Nanobody design against a Bacillales antibiotic biosynthesis monooxygenase

The target is an antibiotic biosynthesis monooxygenase from Bacillales, or possibly one domain of it: MFVKIYQYRIQPNKEEEYLEIQEKAAAIYAKHIDLKSVHIIYNANHSKWIQITWFKDEESYNRGIKLVNKEIERKKDLWQAFQSVLESRN

The starting nanobody, numbered sequentially along its chain: QVQLQESGGGLVQPGGSLRLSCAASGSVSSILAMGWYRQPPGKQREWVATIVDEDITLYADSVKGRFAISRDNAKNTVYLQMNDLKPEDTAVYYCNAITERGGSWGQGTQVTVSS

Predicted complex (target, then binder):
Amino acid sequence: MFVKIYQYRIQPNKEEEYLEIQEKAAAIYAKHIDLKSVHIIYNANHSKWIQITWFKDEESYNRGIKLVNKEIERKKDLWQAFQSVLESRN
Amino acid sequence: QVQLQESGGGLVQPGGSLRLSCAASGSVSSILAMGWYRQPPGKQREWVATIVDEDITLYADSVKGRFAISRDNAKNTVYLQMNDLKPEDTAVYYCNAITERGGSWGQGTQVTVSS
Repeated sequence: MFVKIYQYRIQPNKEEEYLEIQEKAAAIYAKHIDLKSVHIIYNANHSKWIQITWFKDEESYNRGIKLVNKEIERKKDLWQAFQSVLESRN
Repeated sequence: QVQLQESGGGLVQPGGSLRLSCAASGSVSSILAMGWYRQPPGKQREWVATIVDEDITLYADSVKGRFAISRDNAKNTVYLQMNDLKPEDTAVYYCNAITERGGSWGQGTQVTVSS
């Protein structure tokens, strides 16, 4: 089992948009990598969103991640939408 | 690099308790999550529990309600409180730290649950 963890700070009024973007991204991952589960959790104590993603193994992830990245590059609107919901900080 | 050192394993009777510790050192600021895996005799390593920050916890179904993971961020140490131990919990327990670049593993500590 191979686990990836991501953490993001999301603008206060953009949480629904963030979650919709995460659904679209998860569908792209699931096409190319053996995705077992995705947990998306808000940590109020640290004001951040945590994504915990479970893959079958690292080999499957390493083979498929290039295809995922190519598809995301073609979907510039998805990438731009994701950047637009991140909290800007120095 | 993150180095992990487990401790607290041993021999215990069924129904007993143990507390495992895992101290992290090195590039500890790069750690996103810590957790425990176990390898039963003759079986593959399986996930037990994960903690993110000090308070977001996830458990395998087989240990939910009996095991509790916790973290002391000041000491960079993760604990696994194991209660109501069963013979099926016999395994080498491995600490794991997850970073953006990959994971680090400890060398393991033996837990044996036997009469």

Every structure and binding outcome here comes from prediction, and nothing has been measured.

1. Swapping D55F and L58V together in CDR2 gives a poorer predicted binder, and the starting design remains the baseline. Binder D55 hydrogen-bonds to target N45, while binder L58 grazes target H39 and I52. Phenylalanine cannot keep that bond and valine has less reach, but the mutant has no reliable pose to show which matters.

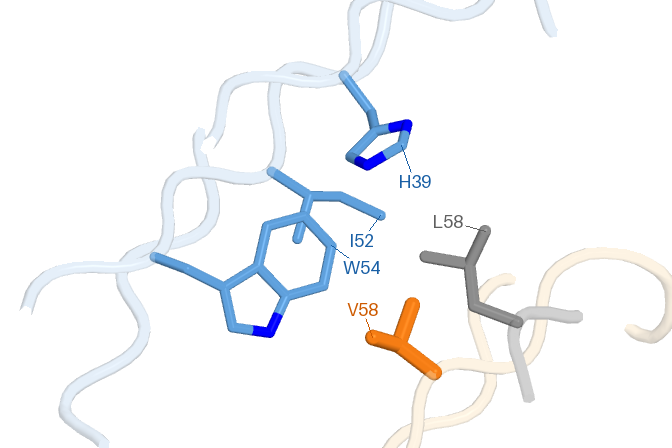
L58V near target H39, I52 and W54, with the old side chain gray, the new one orange and target residues blue. Each close-up shows one of several predicted models, with close polar atoms joined by dashes; the text goes by what most predictions agree on, which may be fewer bonds.

2. The mutant with L32K in CDR1 and D55Q in CDR2 ranks lower. In the baseline, binder L32 rests against target I5, on a strand, and binder D55 bonds to target N45. No convincing complex emerges. A charge beside an isoleucine could be costly, as could a longer, neutral side chain at 55.

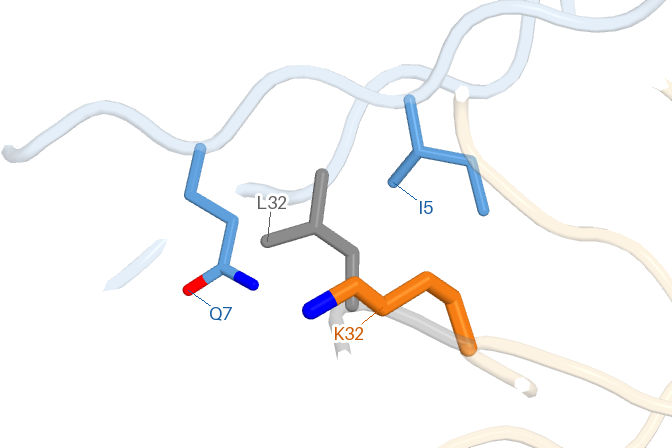
L32K with target I5 and Q7.

3. A33D in CDR1 is favored by the calculation and becomes the baseline. The alanine only brushes target I5, and the aspartate brushes both I5 and Q7, so local contacts explain little. The larger change is a shift in pose. Binder framework Y37 now lies against target F2 and hydrogen-bonds to the backbone of target V3, binder Q44 meets target D57, and binder I98 leaves target I5. The gain probably comes from this reseating.

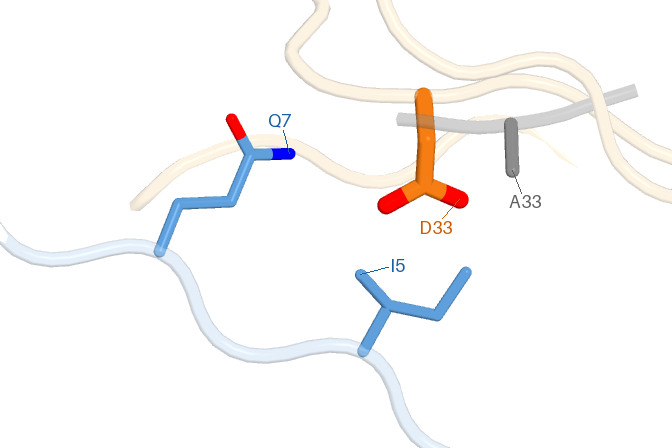
A33D with target I5 and Q7.

4. For L58W with the CDR3 swap E100D, the predicted effect is strongly negative. Binder L58 now sits against target I52, and binder E100 just reaches target R89. The mutant adds a large ring at one site and shortens an acid at the other, but without a trustworthy pose the loss cannot be assigned to either.

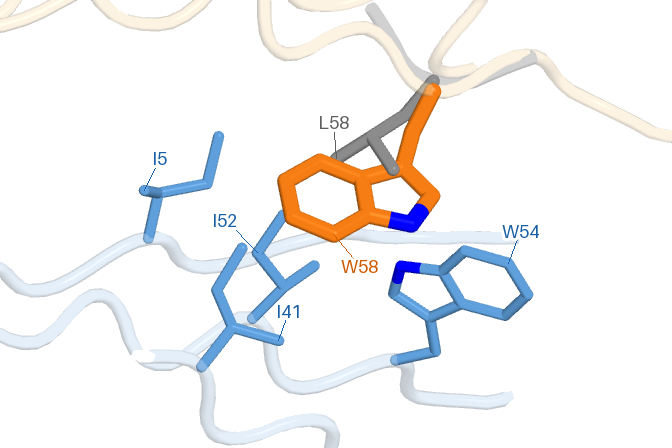
L58W with target I5, I41, I52 and W54.

5. D33M combined with V52F in CDR2 ranks far lower. Baseline D33 lightly touches target I5 and Q7, and binder V52 leans on the same I5. The mutant cannot be placed with confidence. Two larger side chains may crowd that spot, and removing the aspartate may also undo the pose it brought.

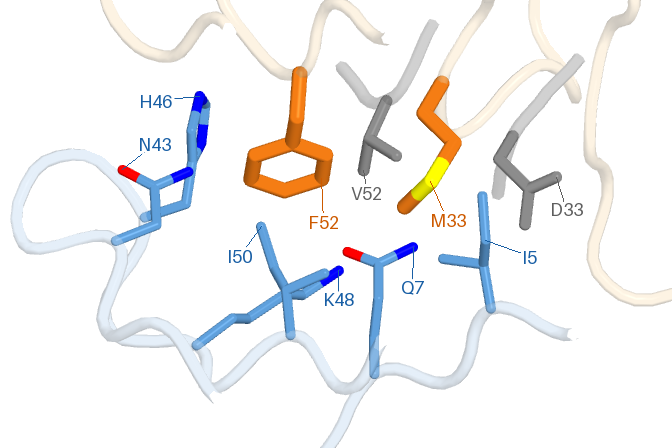
V52F and D33M with target I5, Q7, N43, H46, K48 and I50.

6. E54D in CDR2 plus T99S in CDR3 makes a better predicted binder, and both swaps enter the baseline. The shorter acid at binder 54 keeps the hydrogen bond to target H46, and neighboring D55 gains one to target N43. Neither threonine nor serine at 99 holds a steady target contact. A snugger fit of CDR2 against these polar residues is plausible, though the swaps are not separated.

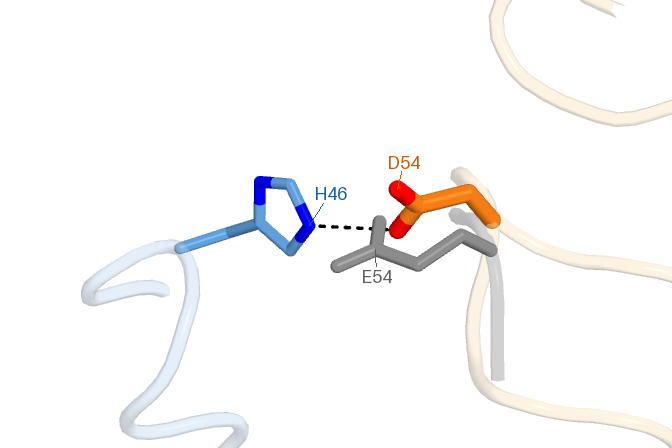
E54D with target H46.

7. With T50S in CDR2 and the reversion S99T, the mutant ranks higher and is carried forward. Binder T50 presses on target I5, whereas the serine, lacking the methyl group, only skims it. Position 99 still has no stable partner. Less bulk at 50 might let the surfaces settle together, but the contacts offer no clear explanation.

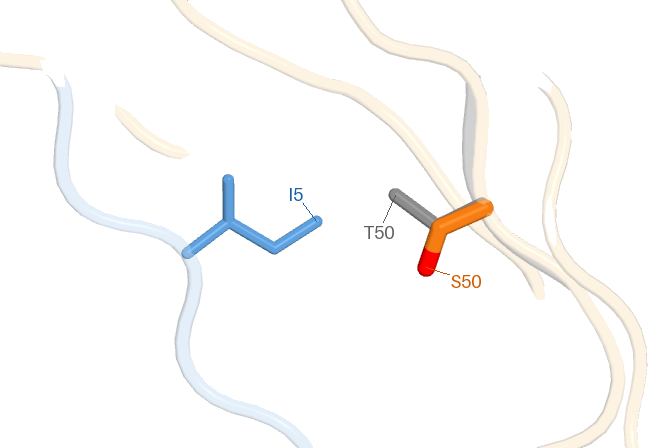
T50S with target I5.

8. L58W on its own is strongly disfavored by the calculation. Where the binder's leucine contacts target I52, the tryptophan spreads over target I5, I41, I50, I52 and W54, and binder V52 gains target I50. Binder Q44 loses a hydrogen bond to the backbone of target E59. The indole looks well matched to this hydrophobic patch, so the contacts hardly explain so large a drop.

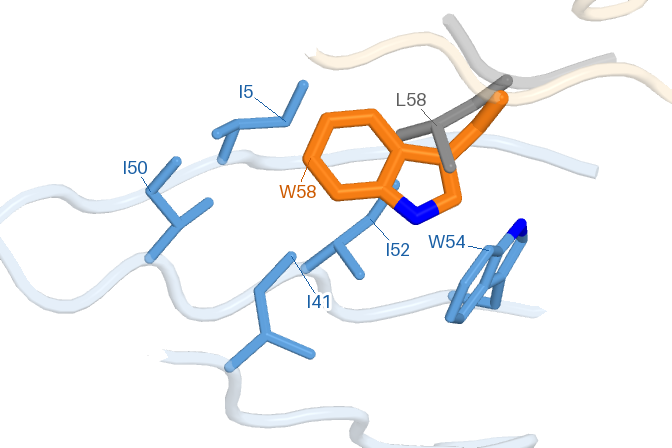
L58W with target I5, I41, I50, I52 and W54.

9. Pairing L58W with I98S in CDR3 has a positive predicted effect, and this mutant takes over as the baseline. The tryptophan covers target I5, I50, I52 and W54, and binder V52 again picks up target I50. Binder I98 only grazes target K4, and the serine has no lasting contact. Binder Q44 loses target D57 and E59, and binder D54 loses its bond to target H46. Since I98S is the only difference from mutant 8, it accounts for the turnaround, perhaps by removing bulk that hinders seating on the target.

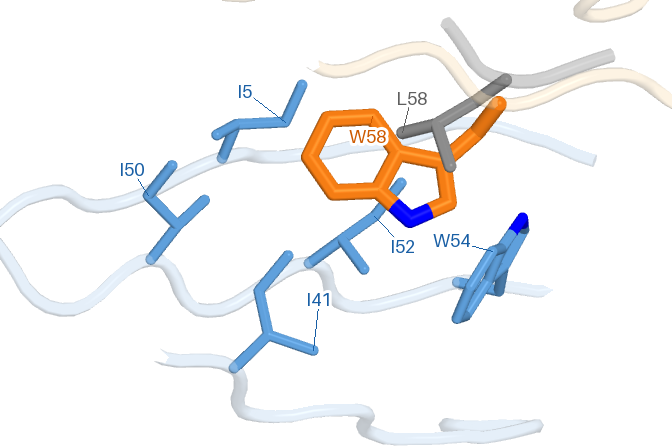
L58W, from the mutant that also carries I98S, with target I5, I41, I50, I52 and W54.

10. S50R with D54N yields a much poorer predicted binder. Baseline S50 makes glancing contact with target V3 and I5, and binder D54 with target H46. No dependable pose is found. A long, charged arginine seems ill suited to those aliphatic residues, although losing the acid at 54 may contribute.

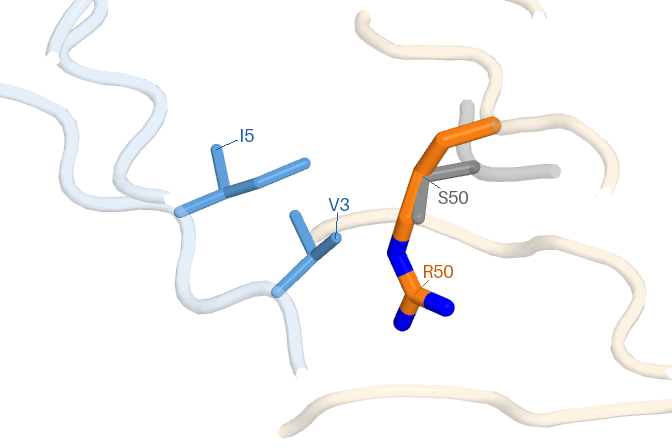
S50R with target V3 and I5.

11. I56V in CDR2 leaves the ranking essentially unchanged, so the baseline keeps isoleucine. Binder I56 lies against target I41, N43 and I50, and the valine retains N43 and I50. The extra reach to I41 apparently adds little.

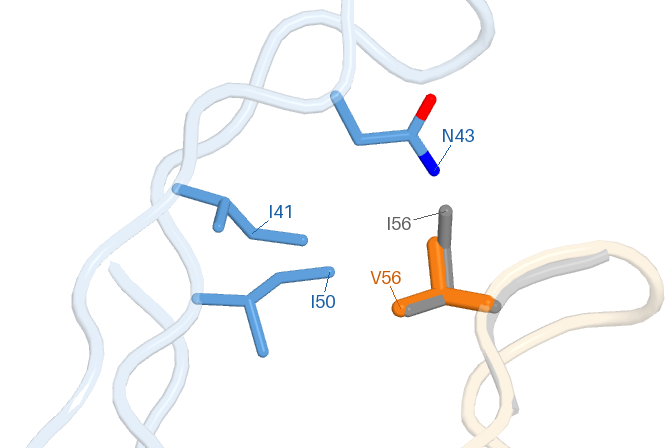
I56V with target I41, N43 and I50.

12. The calculation heavily disfavors D33W together with the CDR2 swap D53Y. In the baseline, binder D33 sits on target I5, while binder D53 rests against target H46 and forms a salt bridge with target K48. The mutant has no credible placement. Tyrosine cannot supply the charge pair, and either ring may be too large for its site.

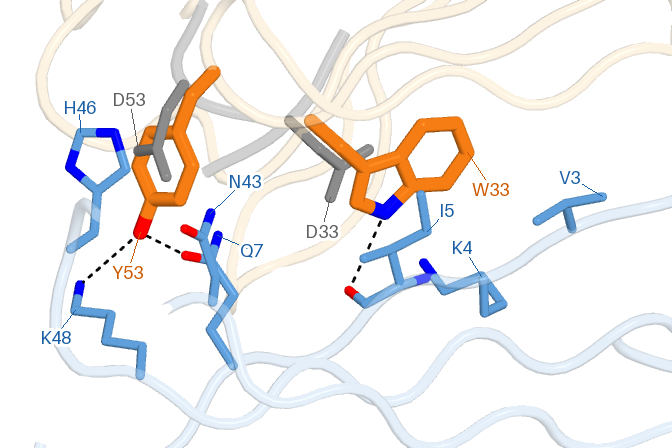
D53Y and D33W with target V3, K4, I5, Q7, N43, H46 and K48.

13. V52F and D53W together rank far lower. Binder V52 fits against target I5 and I50, next to the salt bridge from binder D53 to target K48. Again the prediction settles on no pose. Both swaps put aromatics where earlier double mutants also lost ground, which suggests a preference for a compact hydrophobe followed by an acid, though neither position is tested alone.

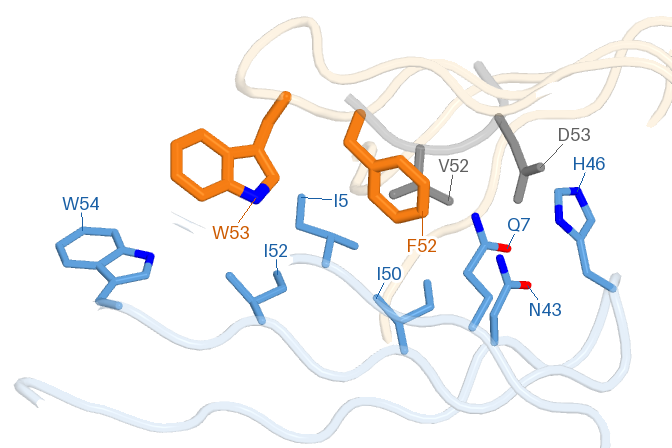
V52F and D53W with target I5, Q7, N43, H46, I50, I52 and W54.

14. The single swap L32V has a negative predicted effect. The backbone hydrogen bond from binder 32 to target Q7 survives, and the valine adds side-chain contact with Q7, but binder I56 loses target I50. The beta-branched side chain may tilt the nanobody enough to loosen CDR2.

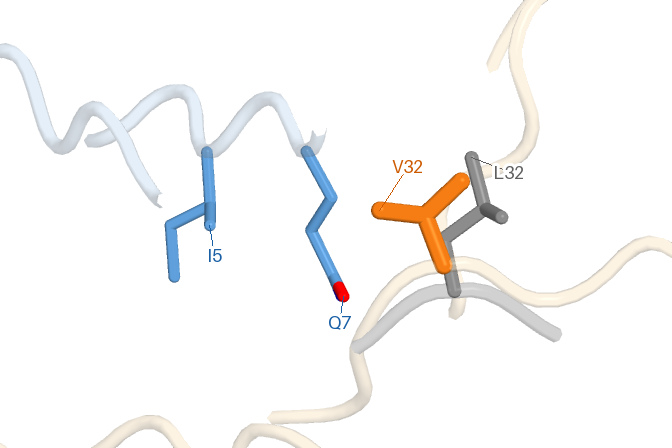
L32V with target I5 and Q7.

15. A mutant carrying D33M and W58Y is a far poorer predicted binder. The methionine keeps the aspartate's contact with target I5 and adds V3. The tyrosine hydrogen-bonds to target H39 and lies against H39 and I52, giving up the tryptophan's hold on target I5, I50 and W54. The pose shifts: binder L32 trades its backbone bond to target Q7 for packing along target I5, Y6 and Q7, and binder Y37 loses target F2 and V3. Those Y37 contacts arrived with A33D, so removing the aspartate is a reasonable suspect, though the tyrosine could share the blame.

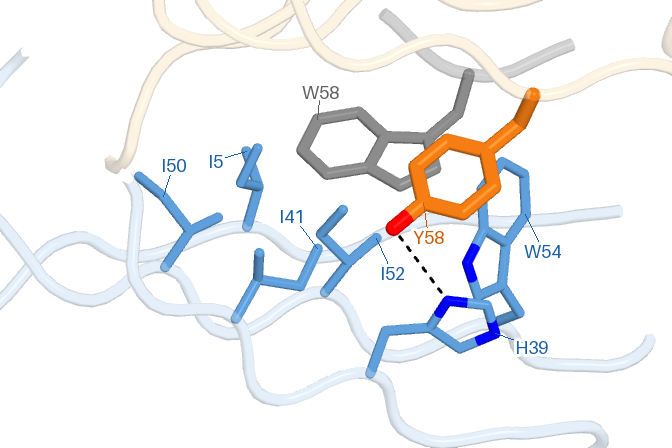
W58Y with target I5, H39, I41, I50, I52 and W54.

16. S50A with I56T is strongly disfavored. Baseline S50 is in light contact with target V3 and I5, and binder I56 covers target I41, N43 and I50. The mutant's placement is too uncertain to read. Valine is tolerated at 56 and threonine is about the same size, so a hydroxyl against target I50 could be the problem, as could the loss of the hydroxyl at binder 50.

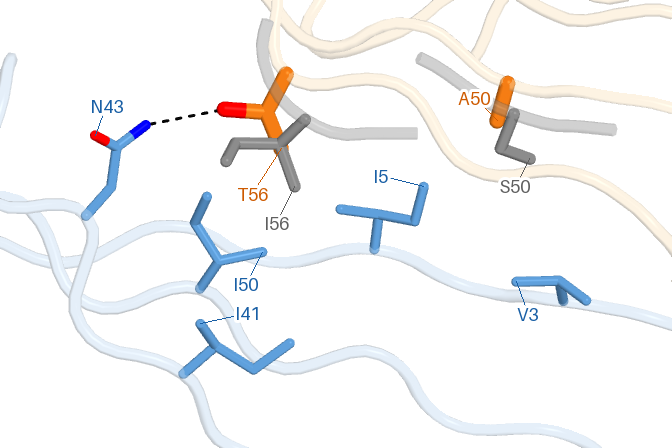
I56T and S50A with target V3, I5, I41, N43 and I50.

17. Reverting with D33A while adding D55R ranks much lower. Binder D33 contacts target I5, and binder D55 hydrogen-bonds to target N43 and N45. No well-defined complex results. The reversion removes a swap that helped on its own, and a long, positive arginine is unlikely to reproduce the aspartate's bonds to the asparagines.

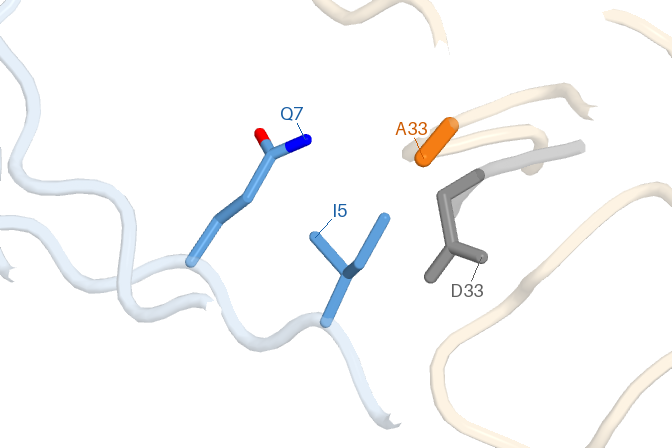
D33A with target I5 and Q7.

18. The reversion W58L is about neutral in the calculation, and the baseline keeps tryptophan. Of target I5, I50, I52 and W54, the leucine retains only I52, and binder V52 and I56 both lose target I50. In exchange, binder Q44 regains target D57 and binder D54 its hydrogen bond to target H46. With serine at 98, either residue serves at 58, which points to I98S as the main source of the gain in mutant 9.

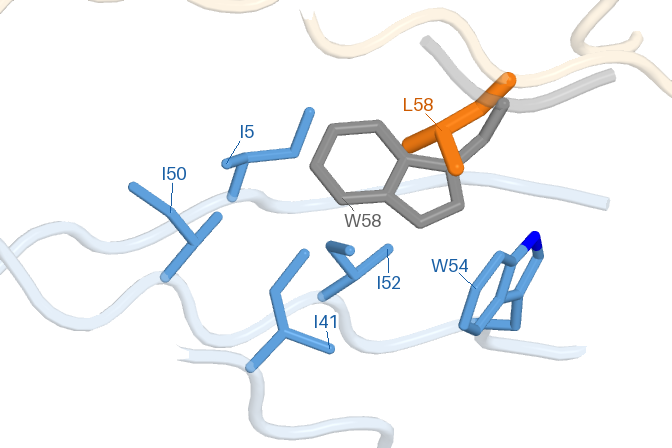
W58L with target I5, I41, I50, I52 and W54.

The best design overall is mutant 9, which differs from the start by A33D, T50S, E54D, L58W and I98S. It ranks far higher than the starting nanobody, with a moderately confident predicted interface.

Its sequence is: QVQLQESGGGLVQPGGSLRLSCAASGSVSSILDMGWYRQPPGKQREWVASIVDDDITWYADSVKGRFAISRDNAKNTVYLQMNDLKPEDTAVYYCNASTERGGSWGQGTQVTVSS

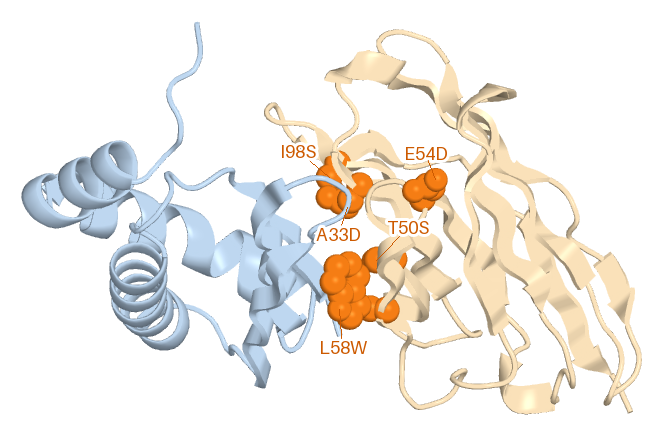
The whole final complex, with the target pale blue, the binder pale orange and the side chains that differ from the start as orange spheres.

The predictions favor a binder that covers the target's hydrophobic strand residues V3, I5, I41, I50, I52 and W54 with nonpolar side chains. That means a compact valine at binder 52, isoleucine or valine at 56, and tryptophan or leucine at 58, with tryptophan favored only alongside serine at 98. Along the polar edge they favor short acids: binder D53 to pair with target K48, and binder D55 to bond to target N43 and N45.

In CDR1 the calculation prefers leucine at 32, whose backbone bonds to target Q7, and aspartate at 33, which appears to set the pose. In that pose the framework holds the target's N-terminus, with binder Y37 on target F2 and V3 and binder W47 on target M1, V3 and W54, while binder R45 forms a salt bridge with target E58. These framework positions are never varied, so their importance is inferred from contacts alone.

The predictions argue against replacing the aspartates at binder 33, 53 and 55, and against aromatics at 52, arginine at 50 or threonine at 56, although all these warnings come from paired swaps. Extra contacts are no guarantee either: the tryptophan at 58 covers much of the hydrophobic patch, yet ranks far lower than leucine while binder 98 is still isoleucine.